Tuning a minibinder against an archaeal protein surface

The surface covered by this binder is mostly helical, with leucines, isoleucines and aromatic side chains set among charged ones. It belongs to an NADH:ubiquinone oxidoreductase-like 20kDa subunit domain-containing protein from Candidatus Bathyarchaeota. All structures and changes in binding described here come from computation, not measurement.

Target sequence: MVRLATIALMACAGCHVSLTAMSAKLVEVLKSVELVHSYILMDAKHIPDNVDVGIVEGGLKTSHDEEVVKELREKAKILIAVGDCACFGGVPGLVNIYRLDDSFKAAYIDNPTTVEGFRPTKDLPETRPQALPISEIVKVDYMVPGCPPRETTLESVLTTLLSGRTPSLSSQSVCDECPRKKTGEKPEAIRRLHEGTPDPDKCLLEQGYLCMGPVTRAGCGAACVRAGVTCDGCYGPAEQTWDQGLAMLDGLLGLAKERFPRLKIETLSGMIYRYTFASSILYKMARKAKGKA

Starting binder, 84 residues: DKEKYDAAIQRLIEAEKNGASEDEILALIDEIRRLMQSGKVSVKDQIDGLANYFIQNGQKAMNDVMLILARLSNEQQKEIHEEL

Predicted starting complex, target first:
């Protein structure tokens, strides 16, 4: 009987609900497992020893989150990050982009936030900690991306692990699941979806709509592009992509140098880093710069 | 070499402070990227220079650093990621 423990940290509400909503499929997977800890499903207040598989959903925001994650890492043989918040920082980690100036101030980065309540400096509001992926503080063995992940992706990973095999995610991009036709035409400009009426049968990026499909890992079935909207990148970087946002920016620069959109970097960064900013090279570089100051 | 790289970073800092044209800024970005690709500047020194640029300019540096990093090869991005 495989011993399973789950914890939920600073979650986007969708990841938490998604794990619960997959319950019919989880009951089938859980036939072979003993659920020894869950904040949601059990009254237990501590993580037992000898956990075979630990699941973390949600990202790191507080020192308590770090303590709980470190405890689970120590007690579990295998640690799985589920959802974009745990894997990459997710949408909550995007807030770090708007706090870069604050991150270079000594008070925000050099002085970890105190527990809620009175501050020694009087009358200053509590400084919120930065939202970070789980891999920032512990080794993560496997990731299940998505905001939320499709239940088929989570089921596949768990079933593979329970059979004694090594799970893997798709080596392909969303574009390999996309039904739209590609012609190789270069767009005149990059636009947001609301700025036009896209042809339903053609590649959205070739029509000038910012679609993250080329740099996003397959596994969602290209659901958004099938529904007529651009991919936002919620399945995270495609396999060989180290930084999803930089890979997309490079692609945009290659498509139309003279026609590259003059969007403000704040706007562009929010679109190409929607789920992965907290794990980006750019953010890690900014944190290193703070450490040198 | 490291001295040329650090000097190029300093020229970019001054150009942004002085309100240099977009073409001048892009030329400096291209020079810095080429020095990073030359094989003559270690990954650690590349990171240190960009981190110094962030210290000097904060969030304003984000656009320039993204433009520098985006056109690096996937392998160079991996090396930088792993060093960080």
């Amino acid at each position: 009987m495989v011993r399973l423990a789950t914890i939920a940290l600073m979650a986007c509400a969708g990841c938490h609900v998604s794990l619960t909503a997959m319950s019919a499929k989880l009951v089938e997977v859980l036939k072979s497992v003993e659920l020894v800890h869950s904040y949601i499903l059990m009254d237990a207040k501590h993580i037992p020893d000898n956990v075979d598989v630990g699941i973390v959903e949600g990202g790191l925001k507080t020192s308590h989150d770090e303590e709980v994650v470190k405890e689970l890492r120590e007690k579990a043989k295998i640690l799985i990050a589920v959802g974009d918040c745990a894997c990459f920082g997710g949408v909550p980690g995007l807030v770090n982009i708007y706090r870069l100036d604050d991150s270079f101030k000594a008070a925000y980065i050099d002085n970890p936030t105190t527990v809620e309540g009175f501050r020694p400096t009087k009358d200053l509001p509590e400084t919120r900690p930065q939202a970070l992926p789980i891999s920032e503080i512990v080794k993560v063995d496997y990731m299940v991306p998505g905001c939320p992940p499709r239940e088929t992706t989570l089921e596949s990973v768990l079933t593979t692990l329970l059979s004694g095999r090594t799970p893997s995610l798709s080596s392909q991009s969303v574009c390999d699941e996309c039904p739209r036709k590609k012609t190789g035409e270069k767009p005149e400009a990059i636009r947001r979806l609301h700025e036009g009426t896209p042809d339903p049968d053609k590649c959205l990026l070739e029509q000038g709509y910012l679609c993250m499909g080329p740099v996003t890992r397959a596994g969602c079935g290209a659901a958004c592009v099938r529904a007529g909207v651009t991919c936002d990148g919620c399945y995270g970087p495609a396999e060989q992509t180290w930084d999803q946002g930089l890979a997309m920016l490079d692609g945009l620069l290659g498509l139309a140098k003279e026609r590259f959109p003059r969007l403000k970097i704040e706007t562009l960064s929010g679109m190409i880093y929607r789920y992965t900013f907290a794990s980006s090279i750019l953010y890690k570089m900014a944190r290193k710069a703070k450490g040198k100051a | 070499d490291k001295e040329k790289y650090d000097a190029a970073i300093q020229r970019l800092i001054e150009a942004e402070k002085n309100g240099a044209s977009e073409d001048e800024i892009l030329a400096l970005i291209d020079e810095i990227r080429r020095l990073m690709q030359s094989g003559k500047v270690s990954v650690k020194d590349q990171i240190d220079g960009l981190a110094n640029y962030f210290i000097q300019n904060g969030q304003k540096a984000m656009n320039d650093v993204m433009l520098i990093l985006a056109r690096l090869s996937n392998e160079q991005q991996k090396e930088i990621h792993e060093e960080l």

The binder meets the target mainly through its third, fourth and fifth helices. Each step makes one or more replacements in the parent sequence, meaning the best design so far, and is compared with it.

Q: Frankly, is Q59F good or bad news for binding?

A: Neither, by prediction, so the parent sequence stays. On the binder's fourth helix, Q59 rests against target L100 and hydrogen-bonds with target I97 and D101. Phenylalanine has no polar side-chain group but lies against target I97, D101 and E266, perhaps making up in packing what it loses in hydrogen bonding.

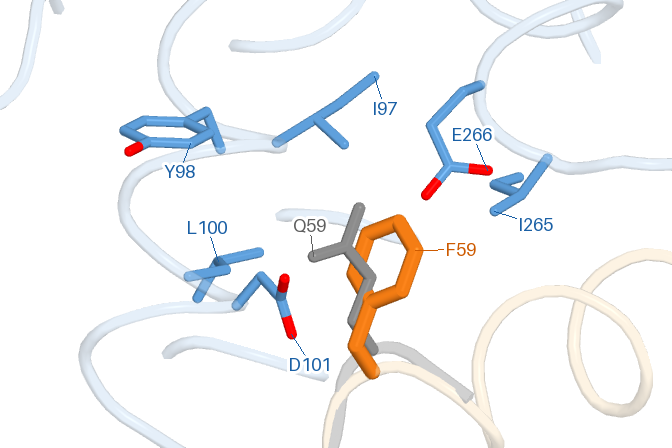
Q59F near target I97, L100, D101 and E266, with the old side chain gray, the new one orange and the target's residues blue. In every panel, a dashed line is a polar contact in that particular model; the text follows the consensus of the predictions, so the two can differ.

Q: Does the A70K/K78R variant hold onto the target as well as its parent?

A: No, it is predicted to hold on far less well and is dropped. Binder A70, in the fourth helix, sits against target L249 and D250. Lysine leaves both for target L253, while binder L67 and R71 lose touch with that leucine. In the fifth helix, R78 meets target W242 just as K78 does. Crowding by the long, charged K70 is the likelier cause, though neither replacement is tested alone.

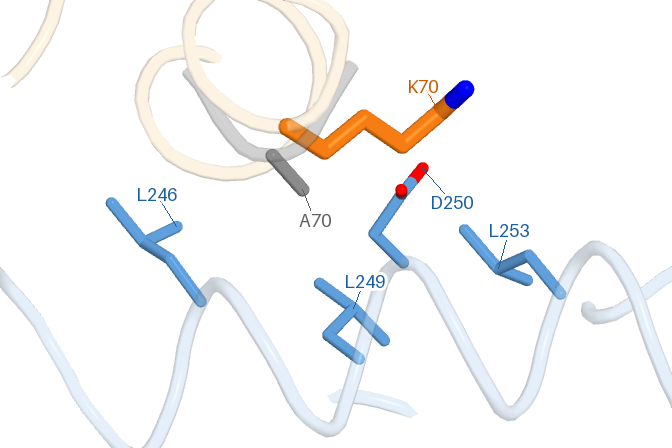
A70K with target L246, L249, D250 and L253.

Q: Where does the L67Q variant land relative to the parent sequence?

A: On par in predicted binding, and it is not kept. This fourth-helix position switches from target L253 to target I265. Glutamine is polar, but its nonpolar stem may supply enough contact to stand in for leucine.

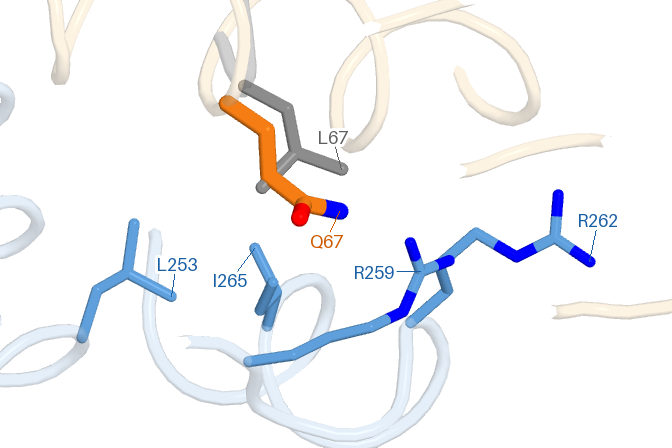
L67Q with target L253, R259, R262 and I265.

Q: Is binding to the target worse or better with D30E?

A: Predicted binding is essentially unchanged, so D30 stays. Neither acid makes lasting contact with the target from this spot on the binder's second helix, and the charge is the same.

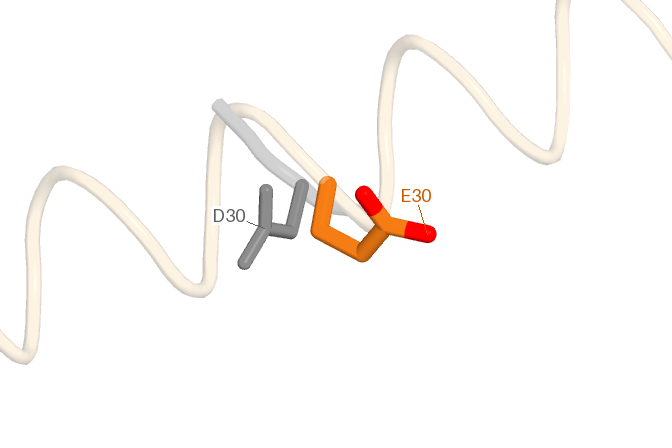
D30E, with no target residue near enough to draw.

Q: What does Q59M/M62I do to the strength of the complex?

A: Nothing notable in the model, and the pair is set aside. Binder M59 gives up the glutamine's hydrogen bonding but spreads over target I97, L100, D101 and F104. One turn along, M62 reaches target I97, L100 and L282, whereas the shorter, branched isoleucine only grazes L282. A gain at one position may offset a loss at the other.

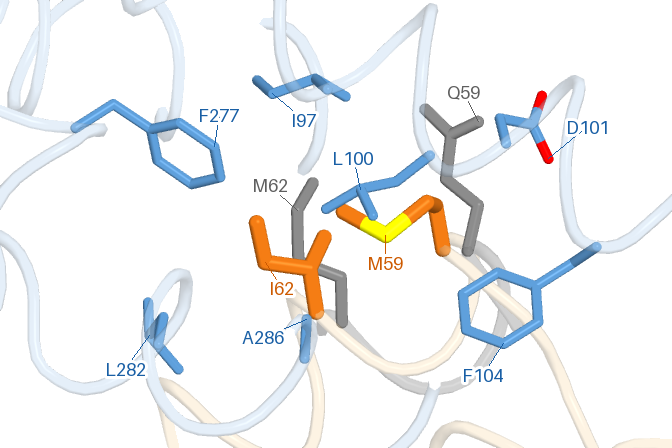
Q59M/M62I with target I97, L100, D101, F104 and L282.

Q: Verdict on G58A/I80A?

A: Detrimental to predicted binding, so it is rejected. In the loop before the binder's fourth helix, A58 meets target F104, which glycine only brushes. In the fifth helix, A80 settles against target I281, which isoleucine hardly reaches. These closer contacts do not explain the decline. The loop may need glycine's flexibility, or I80 may support the binder's own fold.

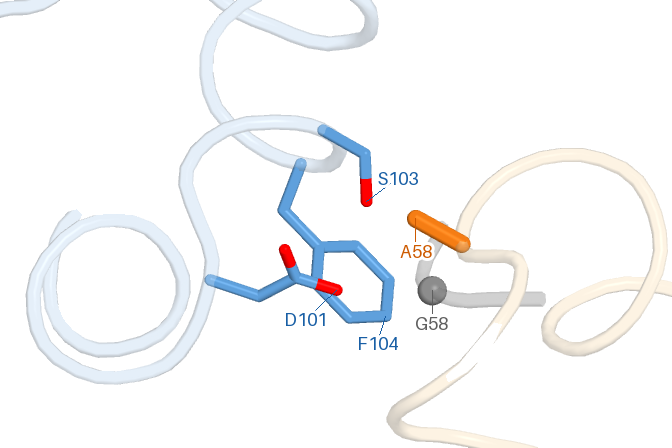
G58A near target D101, S103 and F104, with the old binder laid onto the new pose.

Q: Frankly, is L50A/F54T good or bad news for binding?

A: Very bad news: predicted binding falls steeply, and the pair is discarded. On the binder's third helix, L50 leans on target M285, and F54 nestles among target F104, L282, M285 and A286. Alanine scarcely reaches M285, and threonine finds no stable partner. Stripping so much nonpolar bulk from an oily patch probably explains the loss, though each replacement's share is unknown.

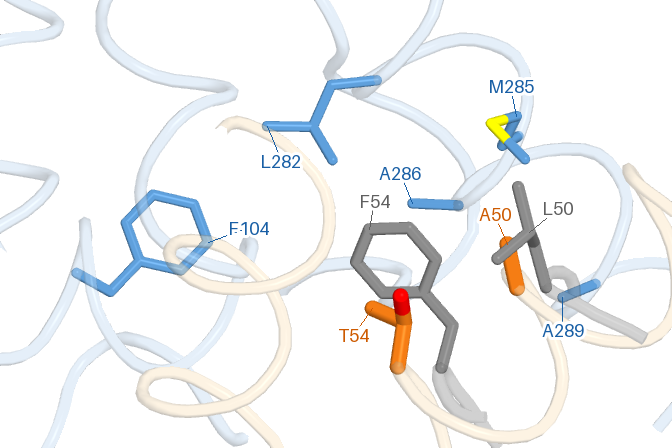
L50A/F54T with target F104, L282, M285, A286 and A289.

Q: Does the Q77H variant hold onto the target as well as its parent?

A: Yes, and even better by prediction, so it becomes the parent sequence. In the binder's fifth helix, histidine lies against target L246 and I281, as glutamine does. Nearby, binder I80 now meets target I281, and binder H81 gains a hydrogen bond to target K284. The flat, rigid ring may fit between the nonpolar side chains more snugly and help seat the helix.

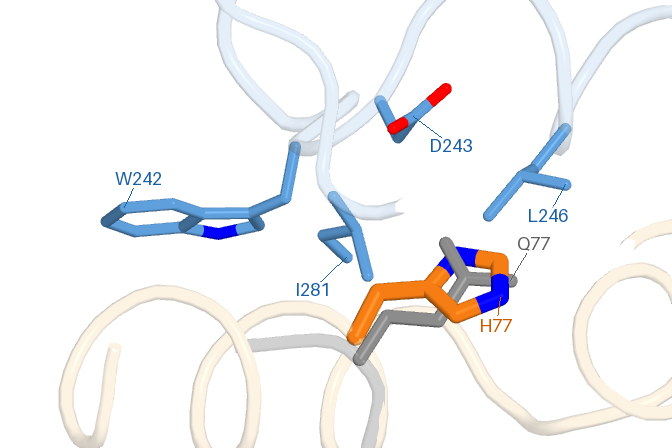
Q77H with target W242, D243, L246 and I281.

Q: Where does the M62Y/N74P variant land relative to the parent sequence?

A: Above it in predicted binding, and both replacements are carried forward with H77. Binder Y62 keeps methionine's contacts with target L100 and L282, lets go of target I97, and adds a hydrogen bond to target S269. A ring tipped with a hydroxyl suits such a mixed site. At the start of the fifth helix, P74 gives up asparagine's hydrogen bond to the backbone of target Q240, but proline often fits well in a helix's first turn. Binder I55 also gains contact with target F104 and Y108, while binder D48 loses its salt bridge to target K292. Either replacement, or both, could account for the gain.

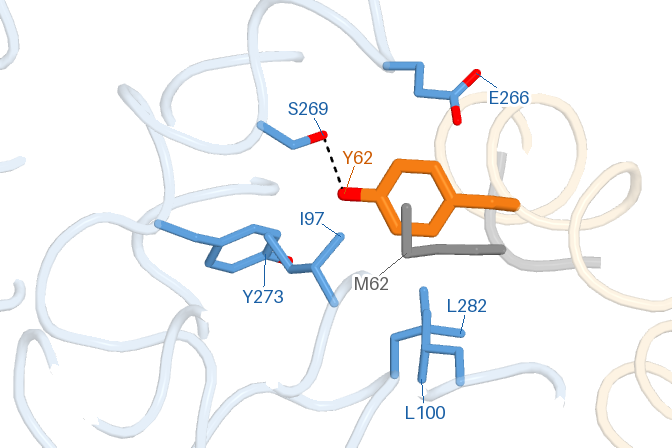
M62Y with target I97, L100, S269, Y273 and L282.

Q: Is binding to the target worse or better with D64E?

A: Neither in the prediction, so D64 remains. This fourth-helix aspartate forms a salt bridge with target R262, which the longer glutamate does not maintain. That bridge apparently contributes little.

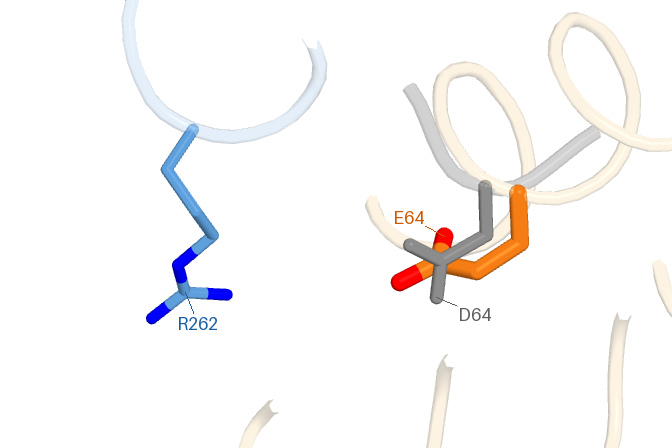
D64E with target R262.

Q: What does L50R do to the strength of the complex?

A: It greatly weakens the modelled complex and is dropped. Arginine still touches target M285, as leucine does, but brings a charge to a nonpolar contact on a lysine-rich target helix. Binder F54 also loses target L100, and binder Q59 its hydrogen bond to target I97. Together with L50A/F54T, this suggests that position 50 needs a sizeable, uncharged side chain.

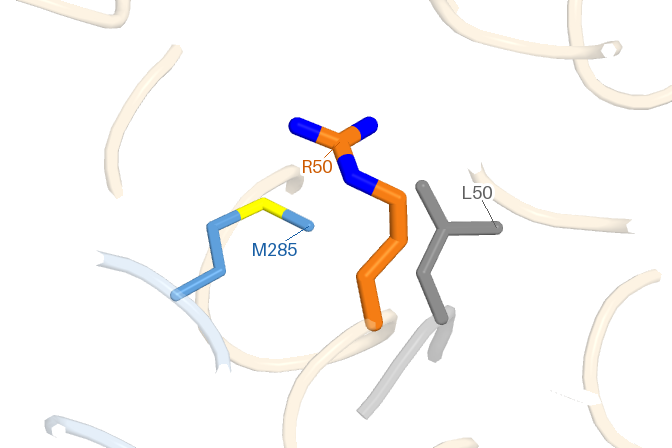
L50R with target M285.

Q: Verdict on E82V?

A: Neutral for predicted binding, and not adopted. Late in the binder's fifth helix, glutamate only skims target W242 and valine has no regular contact, so little seems to be at stake.

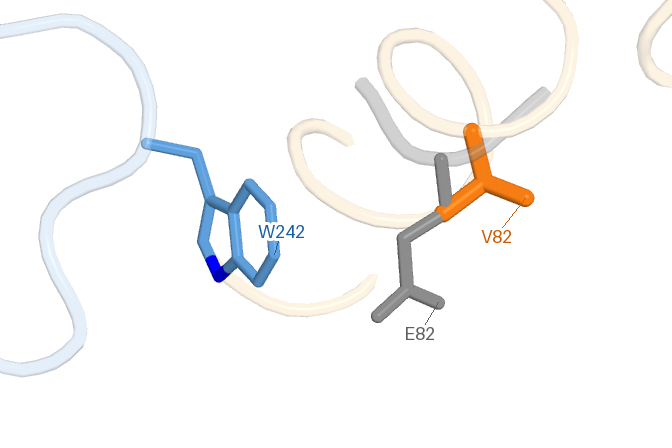
E82V with target W242.

Q: Frankly, is L84W good or bad news for binding?

A: The prediction makes it neutral news, and L84 stays. The binder's last residue touches target I281, K284, M285 and K288. Tryptophan keeps only the lysines, and its broad ring against their stems may compensate for the lost contacts.

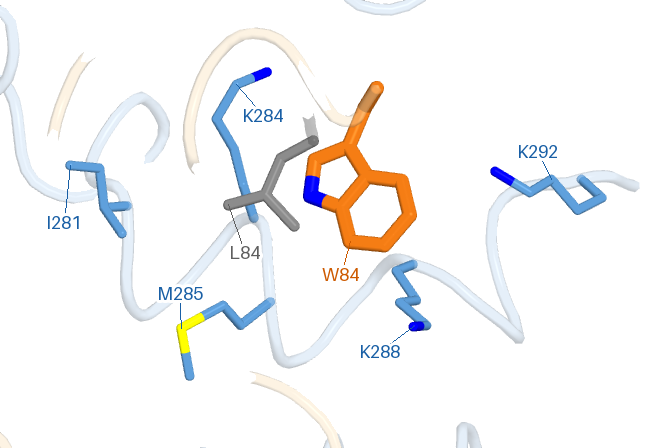
L84W with target I281, K284, M285 and K288.

Q: Does the E16D variant hold onto the target as well as its parent?

A: Yes, about as well in the model, so the parent sequence stands. From the binder's first helix, either acid forms a salt bridge with target R262, whose flexible side chain presumably absorbs the difference in length.

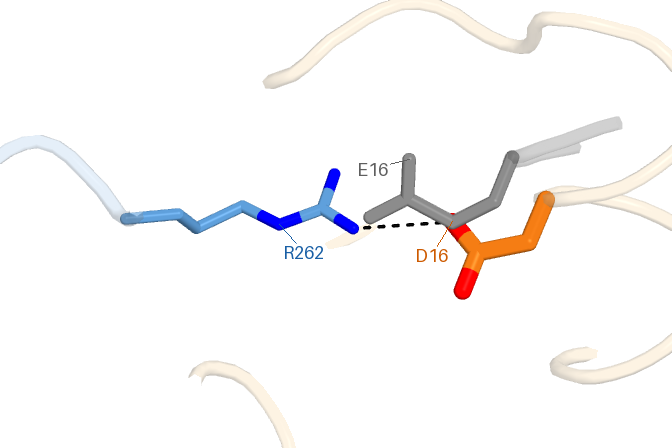
E16D with target R262.

Q: Where does the F54Y/E83Q variant land relative to the parent sequence?

A: Level with it in predicted binding, and it is not kept. Binder Y54 meets target L100, F104 and L282 just as phenylalanine does, so the ring appears to matter more than the added hydroxyl. Near the binder's end, E83 and Q83 both make only glancing contact with target K288.

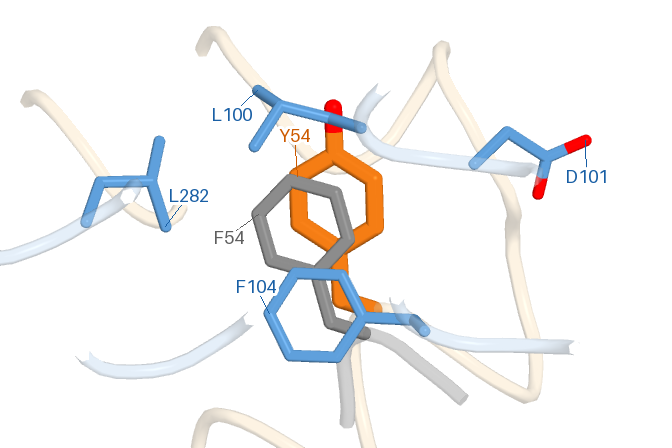
F54Y with target L100, D101, F104 and L282.

The best design carries M62Y/N74P/Q77H. It is predicted to bind far better than the starting binder, and its interface is modelled with confidence.

Final binder: DKEKYDAAIQRLIEAEKNGASEDEILALIDEIRRLMQSGKVSVKDQIDGLANYFIQNGQKAYNDVMLILARLSPEQHKEIHEEL

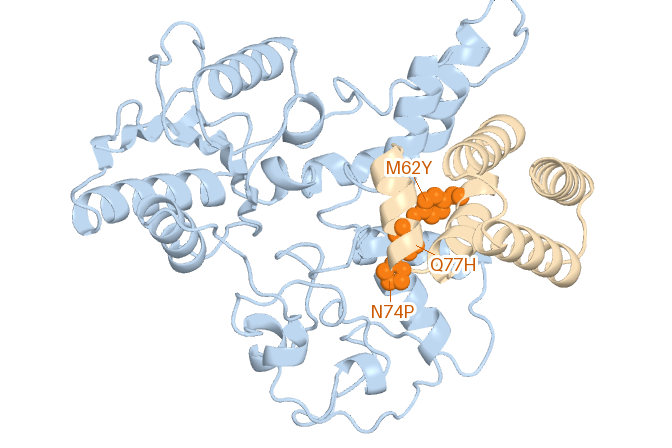
The whole final complex, with the target pale blue, the binder pale orange and the side chains that differ from the start as orange spheres.

Q: What does this target want from a binder?

A: The predictions favor a nonpolar core with well-placed rings: binder L50 on target M285, phenylalanine or tyrosine at binder 54 against target L100, F104 and L282, and binder H77 against target L246 and I281. They also favor Y62, hydrogen-bonded to target S269, in combination with P74. Binder M66 lies among target L246, L249, I265, Y273 and L282, and binder R71 pairs with target D250, though neither is varied here.

Binder positions 16, 30, 59, 64, 67, 82, 83 and 84 tolerate the replacements tried, with no predicted gain. The predictions argue against arginine at 50 and against shrinking 50 and 54 together. Less certainly, since the evidence comes from paired replacements, they favor keeping 70 small and leaving G58 and I80 alone.